The surface in question on the Clostridium arginine repressor is a stretch of β-strands, edged by loops and helices, that mixes aromatic, polar and charged side chains. The binder is a helical miniprotein of 84 residues.

Target sequence: MYYINSKQEKILESINKFGCMTYDQIKKLNKISDLDKQIKTLIRQRKLKVIQDNIYVPIGIREVNRKILKAIDIYIYLISADKEISIEWCTLNKFPFEMSFFRNGKVFDVAVIESGEELIYSAAINRSTAERIIIVIDNEDQIEKIKINEKVKYCTVKDGAVIFL

Starting binder: GDDEEEEEDEEQIEEYEEEIEELIEEIISLAEGHPKLLFEFRRTLRRLRSSDGSGSKKGKRRKLYKILIFARWFLDELKRLLGQ

Here is the predicted structure of the unmutated complex.
């Protein structure tokens, strides 16, 4: 392993944890004043790469699950200073959820439902064990098509901006 | 969830229990020589196992799901820490 500094370790930990991140997401989660320099060094050293213009991934990744990017935005929104939500940890999850986080002995599950996926995701979520569900949608018209038995919270994510409905 | 879904709960309970056992075995093996990490794992696992142990299958399924998510997370963090 090449020597990497503590700033670079933080960047790589984040990207390896989620599998993909945008520059803005890396910036929001890591308080690094010279982030541009650190990322350029990591790319030059072939520790990470950029795909599709703005998505940073570990070496060897050819495709990204863009739903994870929206789930990361939910995580960032929740831990922001404005919201002061204490999250003990978060981790990727399996279909129908992209991410789960743990707070005060409770699991919160995030699902990202794109237009046309409402019935498939509704059925999968209803078979799941999830209790505290955040549903990311593209537009409010989807809500009437989503048939989930548990009470859920809907939100949209546009350009990193999270709005709960 | 109504009464007709209790057989799905049992099937999921069995699946969760099996995966949890495999995860615990892997975590213990990987954390050999790291007693503080193993202590933290066992302490949290004990707390989750003792919480909300309702007699219903739905309540048991929910408890096992929490344990499963914790164990998956802990194994992933352990692998990152140990360079695997």

The structures and binding effects described here, however believable, are all computed and not measured. Each design is made from, and compared with, the best one so far, called the reference. At first this is the starting binder, which the model cannot place on the target with confidence.

## Design 1

The binder's Arg61 goes to Asn and Arg80 to Thr, both in helix 3, and predicted binding is essentially unchanged. Asn61 only brushes the target's Thr129, and Thr80 the target's Glu13. Neither mutation is kept.

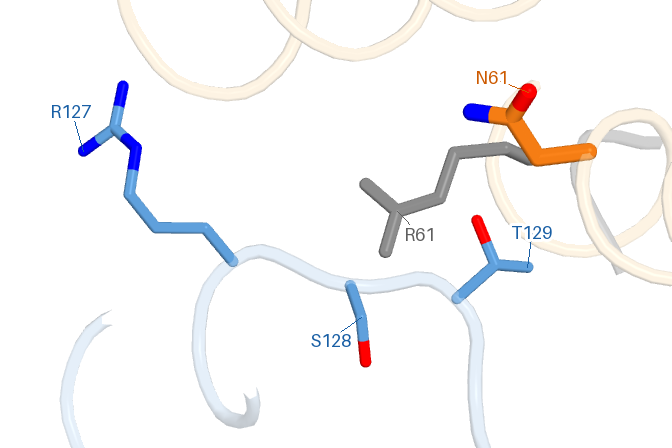
Arg61 to Asn near Arg127, Ser128 and Thr129, with the old side chain gray, the new one orange and target residues blue. Each close-up shows one of several predicted models, with close polar atoms joined by dashes; the text goes by what most predictions agree on, which may be fewer bonds.

## Design 2

Asp76 to Gln, in helix 3, leaves predicted binding about where it was. The mutation removes a negative charge, but the binder's placement stays uncertain, and Asp76 is retained.

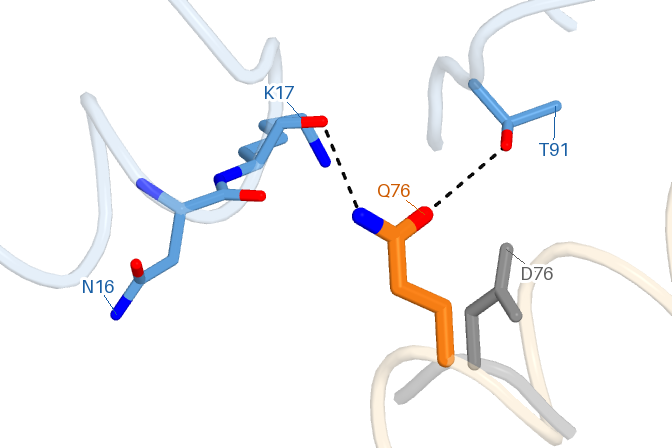
Asp76 to Gln, with the target's Asn16, Lys17 and Thr91.

## Design 3

With Gln12 to Glu in helix 1 and Phe70 to Met in helix 3, the design is predicted to bind worse. One mutation adds a charge and the other removes an aromatic ring. There is no reliable pose to explain the loss or divide it between them.

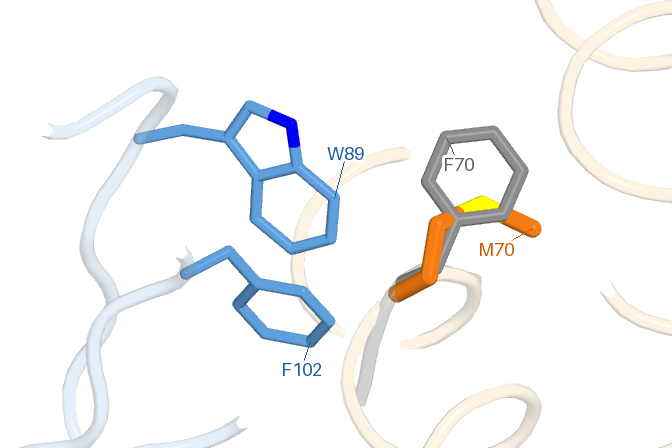
Phe70 to Met, with the target's Trp89 and Phe102.

## Design 4

Arg80 to Ile makes no real difference to predicted binding. A branched hydrophobic side chain here does not settle the binder on the target, and the reference stands.

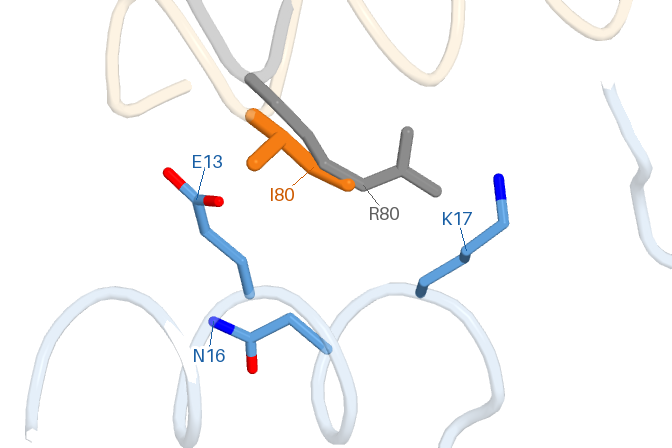
Arg80 to Ile, with the target's Glu13, Asn16 and Lys17.

## Design 5

Predicted binding is much the same after Glu8 to Arg in helix 1. The new arginine lies near the target's Arg127, a pairing of like charges that offers no obvious benefit. It is not kept.

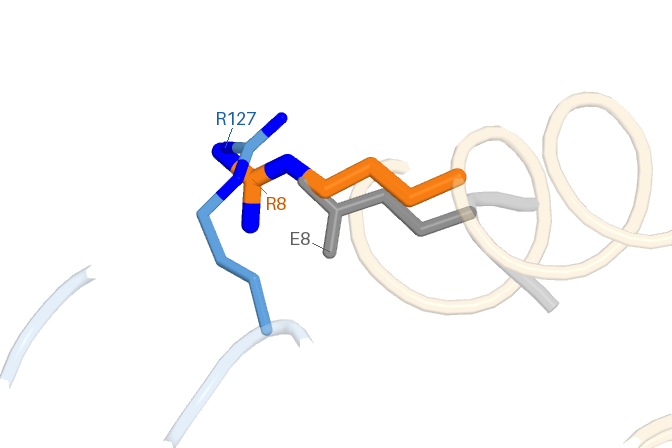
Glu8 to Arg beside the target's Arg127.

## Design 6

Gly1 to Ala, at the binder's N-terminal tip, leaves predicted binding essentially unchanged. The added methyl group brings no dependable pose and is dropped.

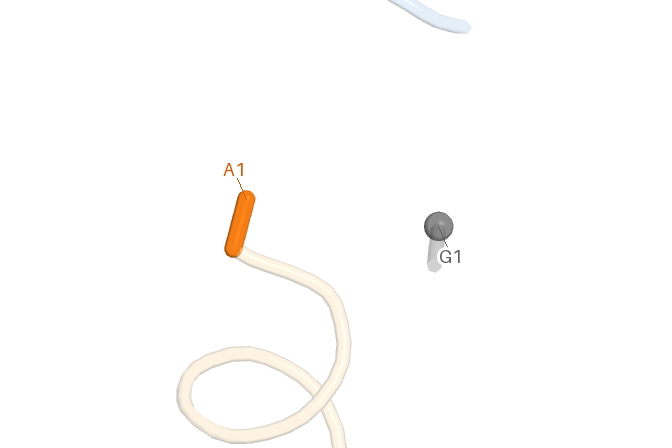
Gly1 to Ala, with the old binder laid onto the new pose and no target residue close enough to draw.

## Design 7

Trp73 to Met, in helix 3, reduces predicted binding. A flexible chain may be a poor substitute for a broad ring, though neither version has a pose firm enough to confirm that.

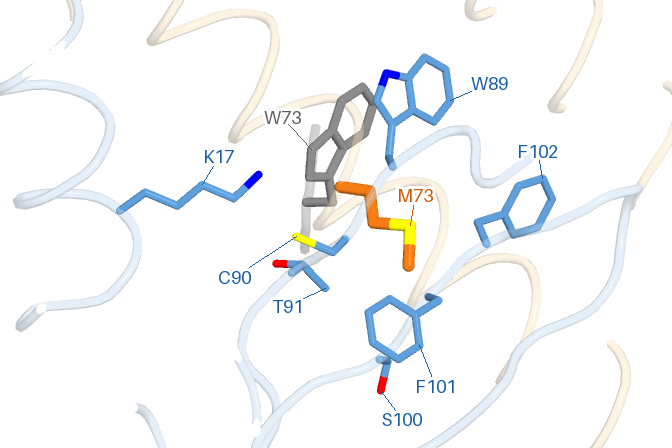
Trp73 to Met, with target residues including Trp89, Thr91 and Phe102.

## Design 8

Mutating Arg62 to Asn in helix 3 gives a design predicted to bind worse. The side chain loses both reach and positive charge, but with the placement unresolved, no particular contact can be blamed.

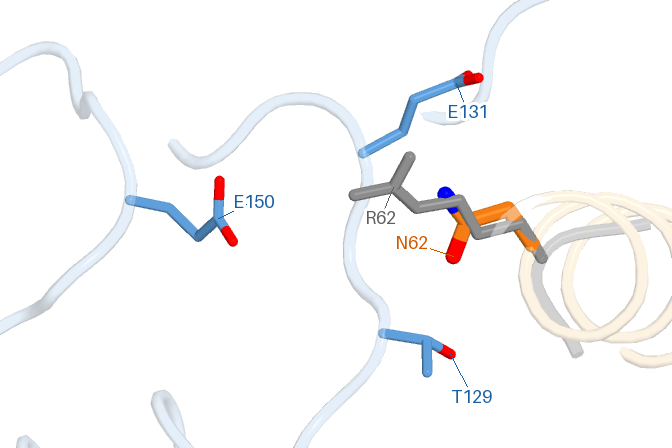
Arg62 to Asn, with the target's Thr129, Glu131 and Glu150.

## Design 9

Arg61 to Thr has little effect on predicted binding. Thr61 does rest against the target's Thr129, but this small contact is apparently not enough to displace the reference.

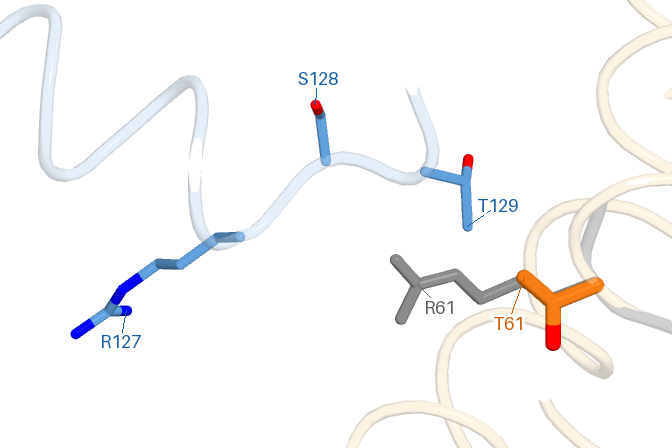
Arg61 to Thr, with the target's Arg127, Ser128 and Thr129.

## Design 10

Predicted binding is reduced by Arg72 to Asp, a charge reversal in helix 3. Neither version docks convincingly, so contacts offer no explanation. The starting binder remains the reference.

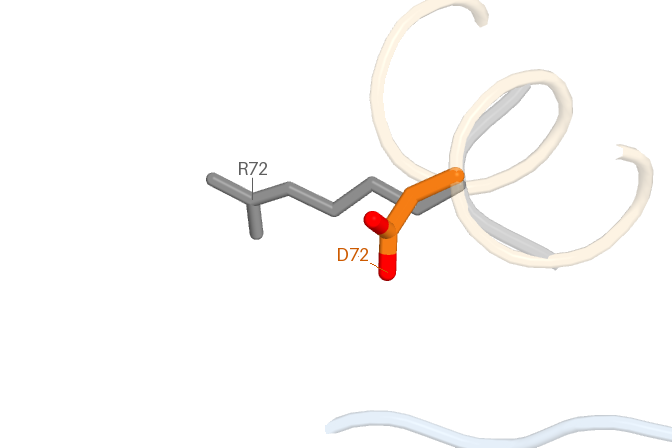
Arg72 to Asp, with the old binder laid onto the new pose and no target residue within drawing range.

## Design 11

Asp3 to Glu, early in helix 1, leaves predicted binding about level. It keeps the charge and adds a methylene, the pose stays undefined, and it is not carried forward.

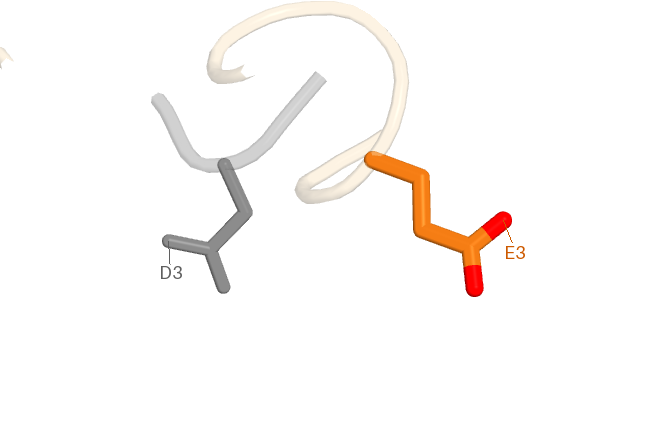
Asp3 to Glu, with the old binder laid onto the new pose and no target residue near enough to show.

## Design 12

Leu48 to Tyr, in helix 2, improves predicted binding. The binder now has a defined pose, with Tyr48 against the target's Phe102. A flat ring plausibly suits this aromatic part of the strands better than a branched aliphatic chain does. This design becomes the reference.

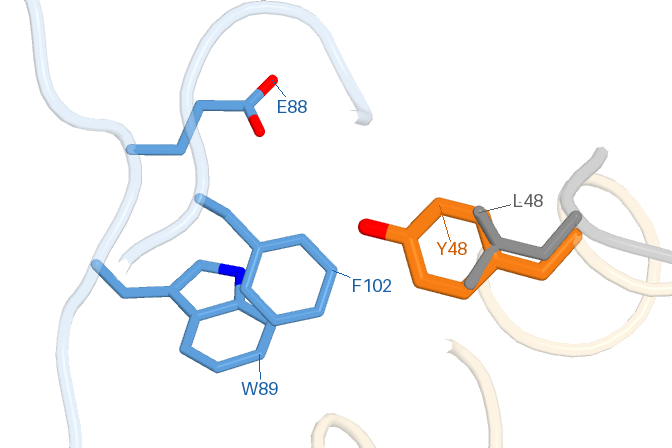
Leu48 to Tyr, with the target's Glu88, Trp89 and Phe102.

## Design 13

With Arg61 to Asp, the binder is predicted to bind worse. In the reference, Arg61 hydrogen-bonds to the target's Arg127 backbone and to Thr129, against which it also packs. Asp61 only grazes Thr129. The binder's Arg62 loses its packing on Thr129 too, although its Lys58 gains a salt bridge to the target's Glu150.

Arginine's reach and hydrogen-bond donors probably matter once the binder is seated. That could be why Asn and Thr cost nothing in the poorly placed starting binder. Arg61 stays.

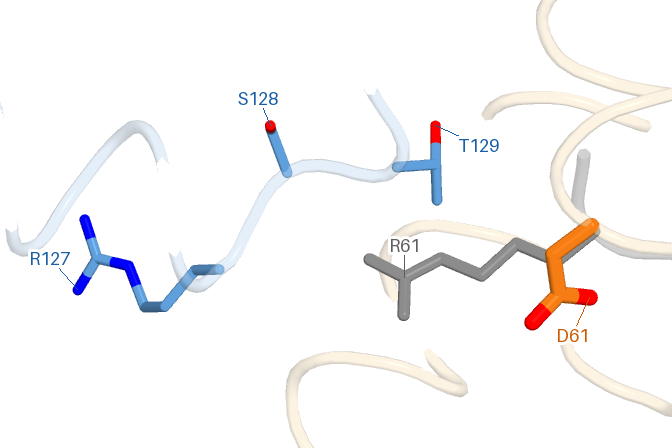
Arg61 to Asp, with the target's Arg127, Ser128 and Thr129.

## Design 14

Arg80 to Lys sharply reduces predicted binding. Arg80 lies against the target's Lys17, and with lysine in its place the whole pose becomes unreliable. The charge is conserved, and one lost packing contact hardly explains so large an effect. The reference is unchanged.

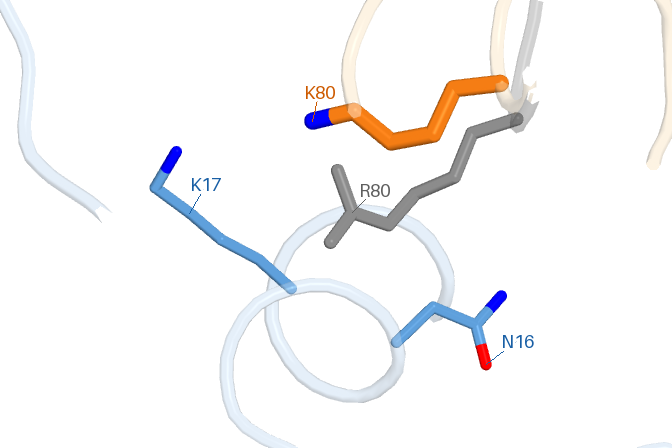
Arg80 to Lys, with the target's Asn16 and Lys17.

## Design 15

Trp73 to Tyr together with Arg80 to Asn improves predicted binding. Tyr73 packs against the target's Trp89 and Thr91, as the tryptophan did. Asn80 gives up arginine's contact with the target's Lys17 and hydrogen-bonds to the backbone of the target's Glu13. Elsewhere, the binder's Glu19 gains a salt bridge to the target's Lys94, while its Ile69 loses contact with Phe102.

A neutral amide may suit a spot beside a lysine, and position 73 keeps a ring, but neither mutation can be credited alone. Both pass into the new reference.

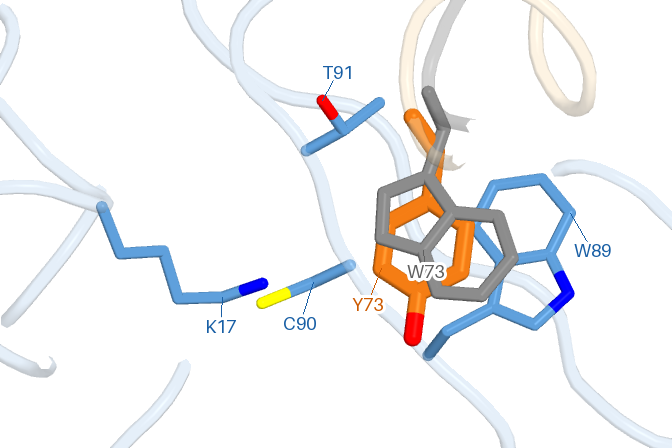
Trp73 to Tyr, with the target's Lys17, Trp89, Cys90 and Thr91.

## Design 16

The combination of Arg62 to Asn and Arg72 to Lys is predicted to bind far worse. In the reference, Arg62 packs against the target's Thr129 and Glu131 and forms salt bridges with Glu131 and Glu150. Arg72 hydrogen-bonds to the target's Asn93 and lies along Lys94 despite their like charges. The mutant has no trustworthy pose.

Losing the salt bridges is a plausible cause, consistent with Design 8, but Lys72 may contribute as well. Both arginines stay.

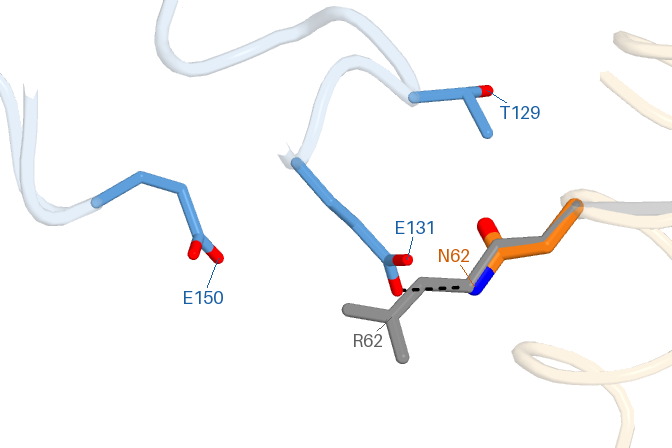
Arg62 to Asn, with the target's Thr129, Glu131 and Glu150.

## Design 17

Predicted binding is greatly improved by Ile69 to Leu in helix 3. Of the target's residues, isoleucine packs only against Trp89, whereas leucine also reaches Thr91 and Ser100. The binder's Tyr65 now packs against the target's Val107, and its Asn80 against the target's Glu13.

The two side chains are isomers, so shape is the likely reason: leucine branches farther from the backbone and may let the helix sit more snugly on the strands. This is the new reference.

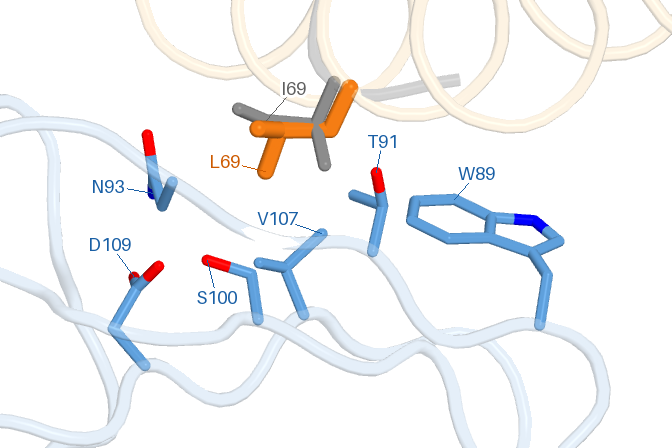
Ile69 to Leu, with target residues including Trp89, Thr91, Ser100 and Val107.

## Design 18

Arg47 to Tyr, in helix 2, strongly reduces predicted binding. Arg47 makes only glancing contact with the target's Glu88, and Tyr47 finds no lasting partner. The binder's Tyr65 also loses its packing on Val107. Positive charge near Glu88 may help, but these modest contact changes do not account for the size of the drop. The mutation is discarded.

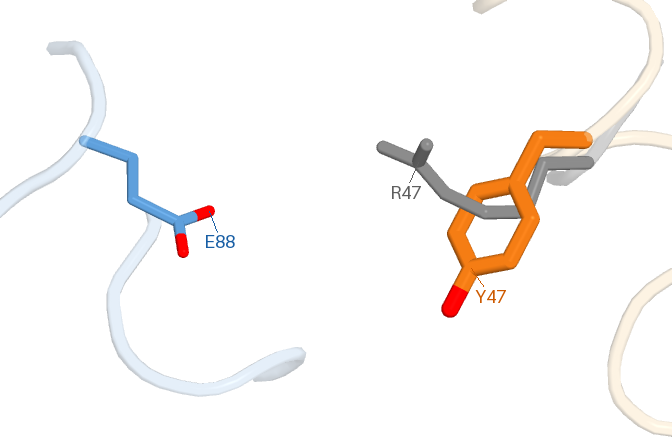
Arg47 to Tyr beside the target's Glu88.

## The resulting binder

The best overall is Design 17, carrying Leu48 to Tyr, Ile69 to Leu, Trp73 to Tyr and Arg80 to Asn. It is predicted to bind far better than the starting binder, and its interface is modelled with confidence.

Final binder: GDDEEEEEDEEQIEEYEEEIEELIEEIISLAEGHPKLLFEFRRTLRRYRSSDGSGSKKGKRRKLYKILLFARYFLDELKNLLGQ

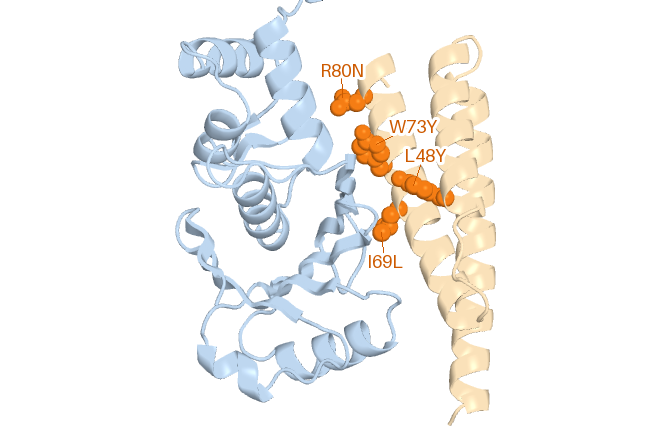
The final complex, with the target pale blue, the binder pale orange and the side chains that differ from the start as orange spheres.

## What the target wants

The predictions favor hydrophobic packing on the strands, mostly from helix 3. The binder's Leu69, Phe70 and Tyr73 gather around the target's Trp89, while Tyr48 hydrogen-bonds to it and packs against Phe102. Leucine at 69 and tyrosine at 48 have the clearest support, since each improves predicted binding on its own. The binder's Tyr65 and Lys66 extend the packing over Val107, and Tyr65 hydrogen-bonds to the target's Asn93 and Asp109.

Around this center, the predictions favor polar side chains with the right reach. The binder's Arg61 and Tyr16 hydrogen-bond to the target's Thr129, Arg62 pairs with Glu131, and Arg72 hydrogen-bonds to Asn93. At the other end of helix 3, Glu77 pairs with the target's Lys17 and Asn80 meets the backbone of the target's Glu13. Positions 16, 65, 66 and 77 were never varied, so their roles rest on the model alone.

The predictions argue against aspartate at 61 or 72, asparagine at 62, methionine at 73, lysine at 80 and tyrosine at 47. Even a swap that preserves charge or size can change predicted binding greatly on this surface.